# Substitutions in a minibinder against Cx9C motif-containing protein 4

A tyrosine in a loop between helices marked one end of the binding site on the target, Cx9C motif-containing protein 4 from Amniota. An 82-residue helical minibinder was modelled against this site and altered step by step. All structures and outcomes described here were inferred by computation, and none was measured.

Target sequence: MSQKDPCQKQACEIQKCLQANNYVESKCAAVLQEMRKCCARYPKGRSICCSGFEREEREREKLKTTSDRIPPPPQ

Starting binder sequence: PEGRAILALAESIIEMLEQAEDREELIEYLKQAREILQSLEILIDMYRRDPDSDEEELRRLRRMYNRLRRVYMAKIRRVRSQ

In the starting model, the binder's N-terminus and its first two helices gathered around that tyrosine, target Tyr23. Binder helix 1 also ran past target Glu25 and along the target stretch from Ile48 to Arg55, while helix 2 reached target Gln8 and Gln15. Each step was made on, and compared with, the best design so far, called the parent sequence.

Step 1. Glu28→Leu, in binder helix 2, ranked about level with the parent sequence. The glutamate had no stable contact with the target, and the leucine only grazed target Ser2 and Gln8, apparently finding little surface to bury itself against. The substitution was not kept.

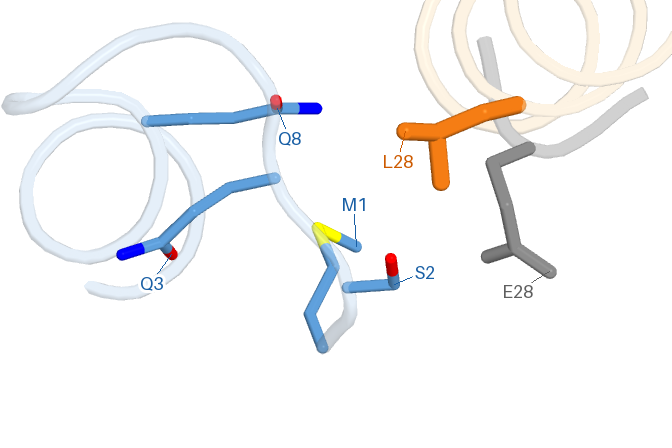
Glu28→Leu, with the old side chain in gray, the new one in orange, and target Met1, Ser2, Gln3 and Gln8 in blue. In every panel, a dashed line is a polar contact in that particular model; a bond that most other predictions lack is treated as absent in the text.

Step 2. Ala5→His and Ile6→Trp, made together in helix 1, ranked far lower and were discarded. Ala5 had rested against target Glu25 and hydrogen-bonded to it through the binder backbone, while Ile6 had lain against target Leu18 and Tyr23. The variant could not be placed reliably on the target, so its contacts were unknown. Crowding by one or both of the larger rings was a plausible cause.

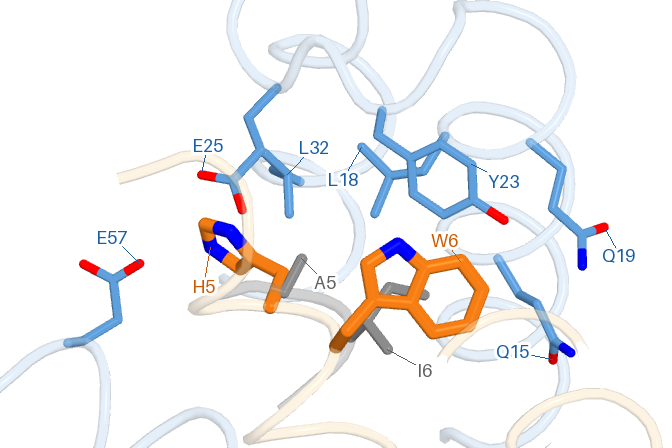
Ala5→His and Ile6→Trp, with target residues including Leu18, Tyr23 and Glu25.

Step 3. With Gln19→Trp in helix 1, the ranking was essentially unchanged. Both side chains leaned on target Ile48, and the large indole gained no further partner. The binder kept its glutamine.

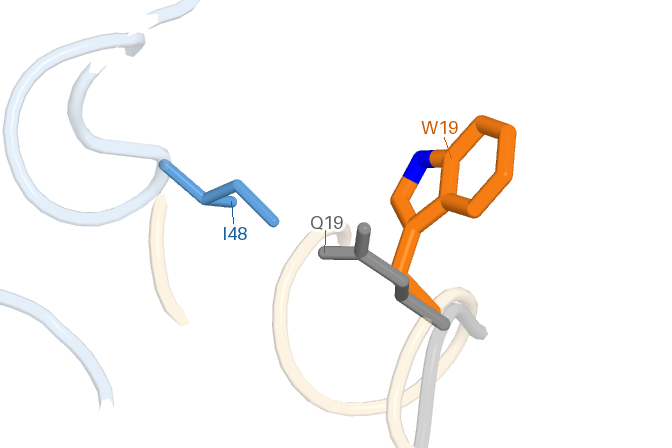
Gln19→Trp beside target Ile48.

Step 4. Glu35→Ser, in helix 2, performed on a par with the parent sequence. The backbone hydrogen bond to target Gln15 persisted, and packing against that residue gave way to hydrogen bonds with target Gln15 and Gln19. Binder Ala8 also gained contact with target Glu56. The gains and the loss may have balanced, and the serine was not adopted.

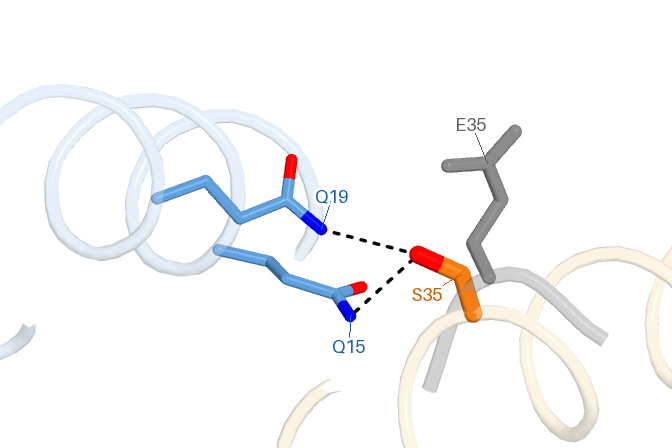
Glu35→Ser with target Gln15 and Gln19.

Step 5. Ile6→Leu and Glu11→Asp, both in helix 1, outperformed the parent sequence in silico. Whereas Ile6 had packed against target Leu18 and Tyr23, the leucine only brushed those residues and target Gln15 and Glu25. Asp11 preserved the glutamate's contact with target Gly52 and its salt bridge to target Arg55, and binder Arg4 gained contact with target Arg60. These contacts did not clearly explain the gain. Leucine generally suits a helix better than isoleucine, and aspartate has less flexibility to lose in a salt bridge, but neither substitution was tested alone. Both were carried forward.

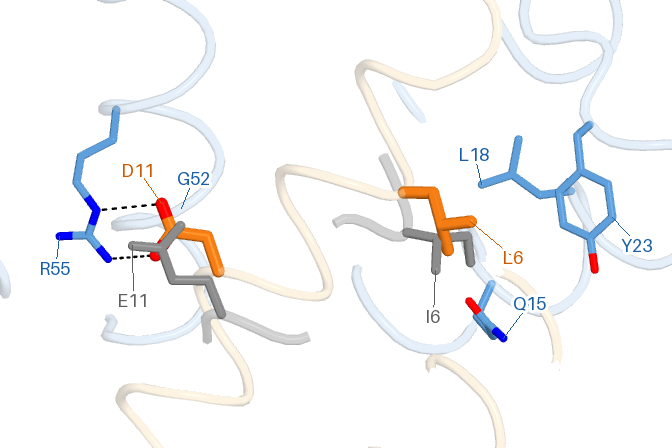
Ile6→Leu and Glu11→Asp with target Gln15, Leu18, Tyr23, Gly52 and Arg55.

Step 6. Ser12→Asp, in helix 1, ranked far worse. The serine had sat against target Cys49 and hydrogen-bonded to the backbone of target Cys49 and Gly52. Aspartate kept the packing and the Gly52 bond but lost the bond to Cys49. Along the same helix, binder Asp11 lost its packing with target Gly52, binder Glu15 its hydrogen bond to target Ser51, and binder Gln19 its contact with target Ile48. A larger, charged group that cannot donate a hydrogen bond probably fitted poorly so close to the target backbone. Ser12 was retained.

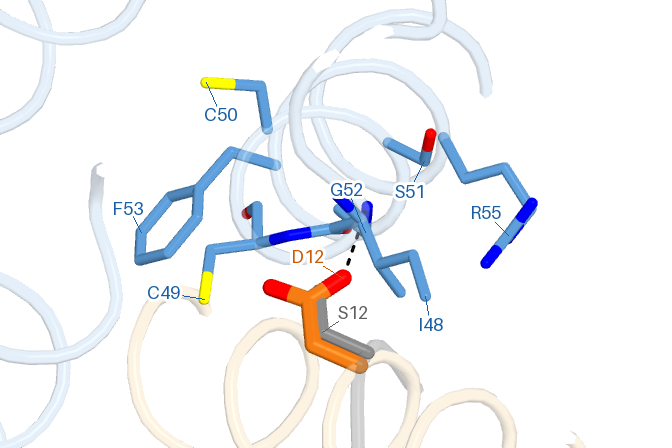
Ser12→Asp with the target stretch from Ile48 to Phe53, and target Arg55.

Step 7. The pairing of Arg4→Met in helix 1 with Glu28→Lys in helix 2 underperformed in silico. Methionine kept the backbone hydrogen bond to target Glu25 and the packing with target Glu56 and Arg60, added target Glu57, and removed a positive charge near Arg60. Lys28 lost the glutamate's contact with target Met1. Elsewhere, binder Leu7 met target Glu56 and binder Ser12 bonded to the backbone of target Ile48, but binder Gln19 left Ile48 and binder Asp11 came near the like-charged Glu56. The decline could not be assigned to either substitution, and both were dropped.

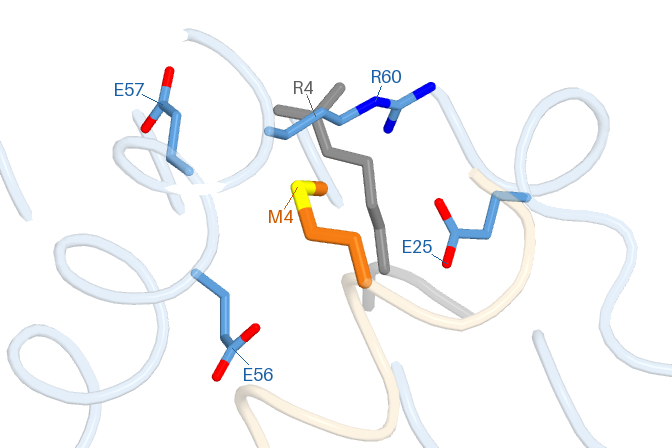
Arg4→Met with target Glu25, Glu56, Glu57 and Arg60.

Step 8. Glu2→Asp in the N-terminal loop, combined with Arg4→Glu in helix 1, ranked lower. Glu2 had only skimmed target Tyr23 and Glu25, whereas Asp2 formed a backbone-to-backbone hydrogen bond with Tyr23 and lay against the like-charged Glu25. Glu4 kept the backbone bond to target Glu25, lost the packing with target Glu56 and Arg60, and put a negative charge near Glu56. Repulsion and lost packing may both have contributed. Neither substitution was kept.

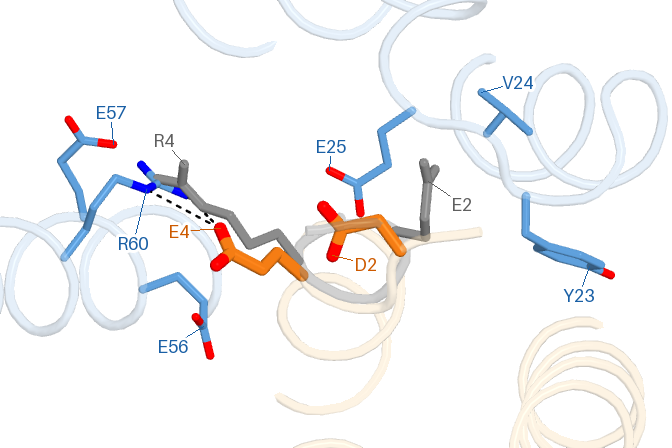
Arg4→Glu and Glu2→Asp, with target residues including Tyr23, Glu25, Glu56 and Arg60.

Step 9. Arg48→Glu, in helix 2, left the ranking much as it was. Neither side chain engaged the target steadily, which probably explained why the charge reversal was tolerated. Binder Gln32 gained contact with target Gln8, but the parent sequence stood.

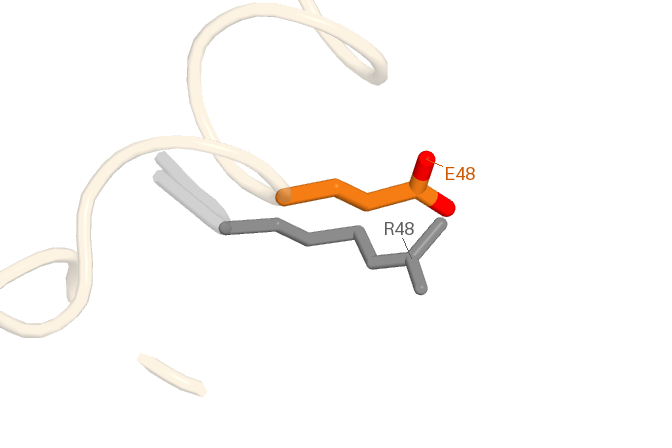
Arg48→Glu, with no target residue near enough to be drawn.

Step 10. Glu15→Asp, in helix 1, ranked higher than the parent sequence. The aspartate retained the hydrogen bond to target Ser51 and the salt bridge to target Arg55, while giving up the glutamate's packing against target Ile48. No new contact at this position accounted for the gain, although a shorter side chain may have held the same polar partners at a smaller cost in flexibility. Asp15 joined Leu6 and Asp11 in the parent sequence.

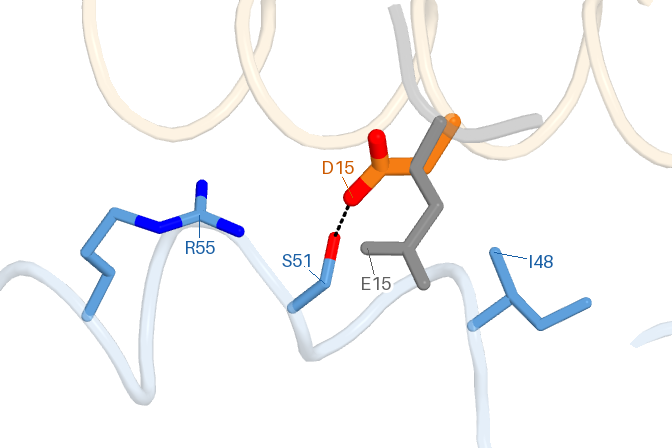
Glu15→Asp with target Ile48, Ser51 and Arg55.

Step 11. At the N-terminus, Pro1→Ser made no appreciable difference to the ranking. The proline had rested on target Tyr23, whereas the serine found no lasting partner. Tyr23 also lost its backbone bond with binder Glu2 and its contact with binder Leu6, and binder Glu25 parted from target Lys4. These contacts therefore appeared to be dispensable. The substitution was not carried forward.

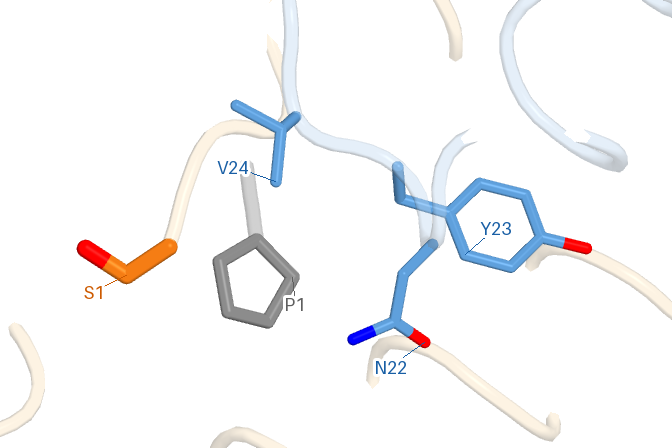
Pro1→Ser with target Asn22, Tyr23 and Val24.

Step 12. Ala8→Lys in helix 1 and Asn66→Ala in helix 3 together ranked worse and were set aside. Ala8 had sat against target Phe53, and the lysine additionally reached target Gly52 and Glu56. However, binder Arg4 lost its packing with target Glu56 and Arg60, and binder Leu6 came away from target Tyr23. Position 66 had no stable target contact in either form. The long lysine may have displaced the start of helix 1, though an effect of Ala66 on the fold was not excluded.

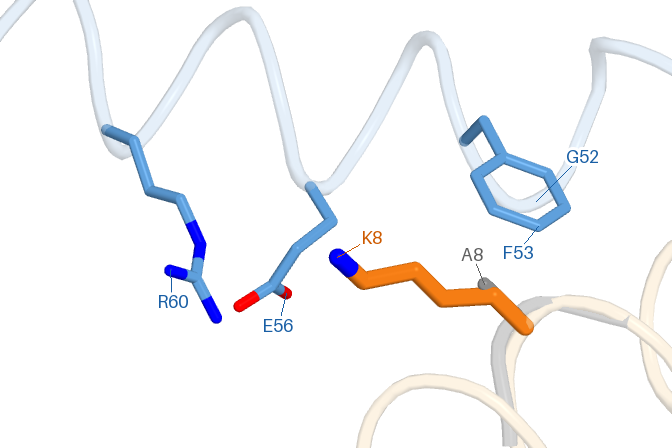
Ala8→Lys with target Gly52, Phe53, Glu56 and Arg60.

Step 13. A variant carrying Glu2→Gln in the N-terminal loop and Ile36→Tyr in helix 2 roughly matched the parent sequence. In this parent, Glu2 hydrogen-bonded to the backbone of target Tyr23 and Glu25 and lay against Glu25 despite their like charges. Glutamine removed that repulsion but met the target loop only lightly. Tyr36 packed against target Gln15, which the isoleucine had scarcely reached, while binder Leu6 lost contact with target Tyr23. The effects may have offset each other, and neither substitution was adopted.

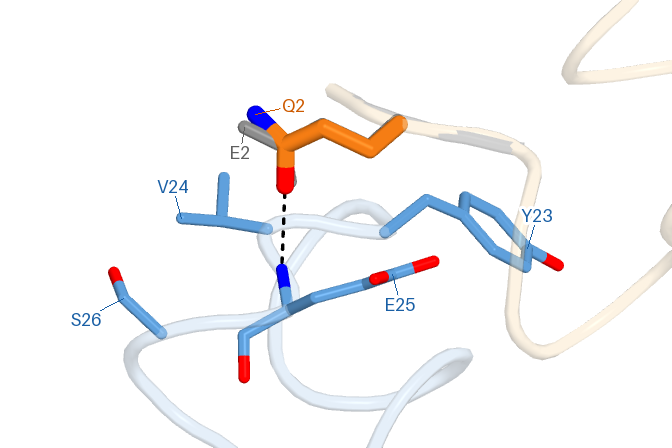
Glu2→Gln with target Tyr23, Val24, Glu25 and Ser26.

Step 14. Gln32→Asn and Leu43→Lys, both in helix 2, underperformed in silico by a wide margin. Position 32 merely traded glancing contact with target Gln8, Ala11 and Cys12 for glancing contact with target Gln15. Leu43 had packed against target Tyr23, whereas the lysine hydrogen-bonded to its backbone. Tyr23 also lost its packing with binder Pro1 and its backbone bond with binder Glu2, and binder Arg4 no longer rested on target Arg60. Loss of nonpolar cover for the tyrosine was the likelier cause, although Lys43 was not tested alone. Both substitutions were discarded.

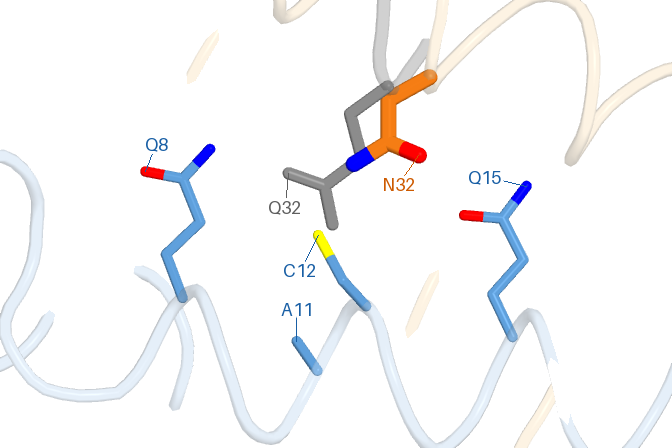
Gln32→Asn with target Gln8, Ala11, Cys12 and Gln15.

Step 15. Glu18→Leu, in helix 1, ranked about the same and was not kept. Neither residue made a persistent contact with the target, so the added hydrophobic surface apparently went unused.

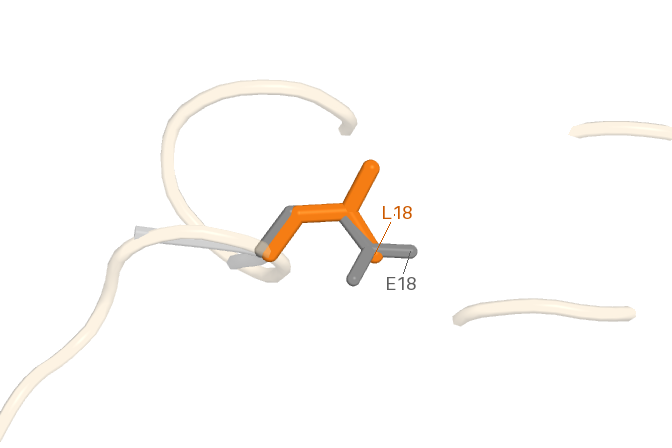
Glu18→Leu, with no target residue within drawing range.

Step 16. After Lys31→Phe in helix 2, the ranking held steady. The aromatic ring, like the lysine before it, had no consistent partner on the target, and the parent sequence was retained.

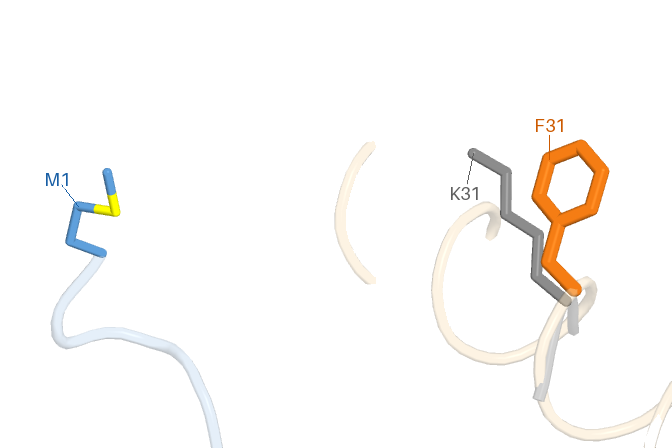
Lys31→Phe with target Met1.

Step 17. Glu2→Gly, in the N-terminal loop, ranked alongside the parent sequence. Glycine preserved the backbone-to-backbone hydrogen bond with target Tyr23 but shed the hydrogen bond, packing and charge repulsion at target Glu25. In line with step 13, the glutamate side chain seemed to offer little net benefit. The glycine was not adopted.

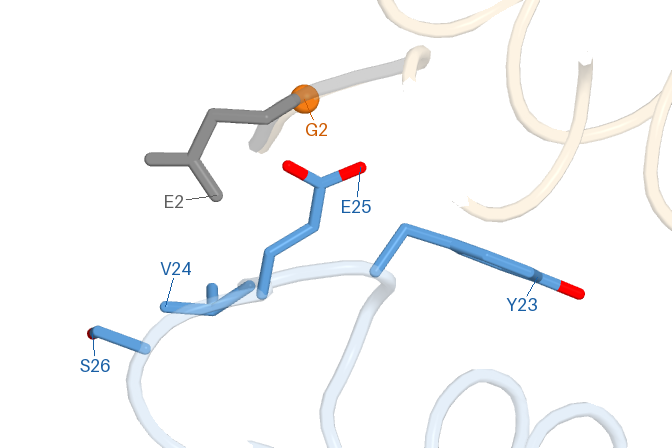
Glu2→Gly with target Tyr23, Val24, Glu25 and Ser26.

Step 18. Leu30→Ile and Ser39→Asp, both in helix 2, were about neutral in silico. Position 30 had no stable target contact before or after. Asp39 reproduced the serine's hydrogen bonds to target Gln15, Gln19 and Tyr23, stayed against Tyr23 and added packing with Gln19. Meanwhile, binder Tyr29 lost contact with target Gln8, and binder Glu35 lost its backbone bond to target Gln15. The target side chains around position 39 can all donate hydrogen bonds, which may explain why aspartate was tolerated here but not at position 12. Neither substitution was kept.

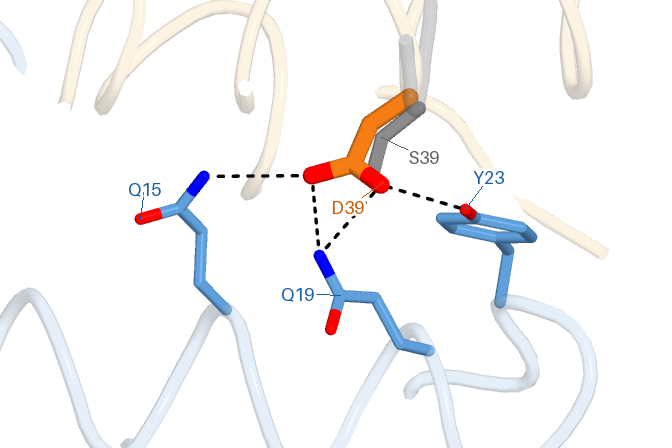
Ser39→Asp with target Gln15, Gln19 and Tyr23.

The best design overall arose at step 10. It carried Ile6→Leu, Glu11→Asp and Glu15→Asp, ranked higher than the starting binder, and had a confidently predicted interface.

Final binder sequence: PEGRALLALADSIIDMLEQAEDREELIEYLKQAREILQSLEILIDMYRRDPDSDEEELRRLRRMYNRLRRVYMAKIRRVRSQ

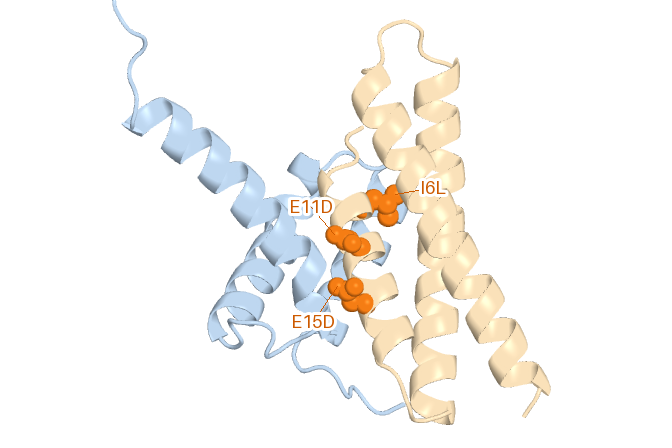
The whole final complex, with the target in pale blue, the binder in pale orange, and the substituted side chains Leu6, Asp11 and Asp15 as orange spheres.

Taken together, the predictions favored a first helix that presented small side chains where it lay closest to the target. Binder Ser12 bonded to the target backbone at Cys49 and Gly52, and binder Ala5 and Ala8 sat against target Glu25 and Phe53, respectively. Short acidic residues were favored at binder positions 11 and 15, facing target Arg55, although only the benefit of Asp15 was isolated. Leucine at position 6 and arginine at position 4 were supported by paired substitutions alone. Binder Leu9 packed among target Ala11, Ile14, Gln15 and Phe53, and binder Met16 against target Gln8, Ile48 and Cys49, but neither was varied.

Around target Tyr23, the favored design supplied nonpolar cover from binder Ile42, Leu43 and Met46, with a small hydrogen-bonding residue at position 39. The predictions argued most directly against aspartate at binder position 12. On the weaker evidence of paired substitutions, they also disfavored bulky rings at positions 5 and 6, lysine at 8 or 43, and replacement of Arg4. Larger hydrophobic surfaces at peripheral binder positions 18, 19, 28 and 31 brought no predicted gain in binding.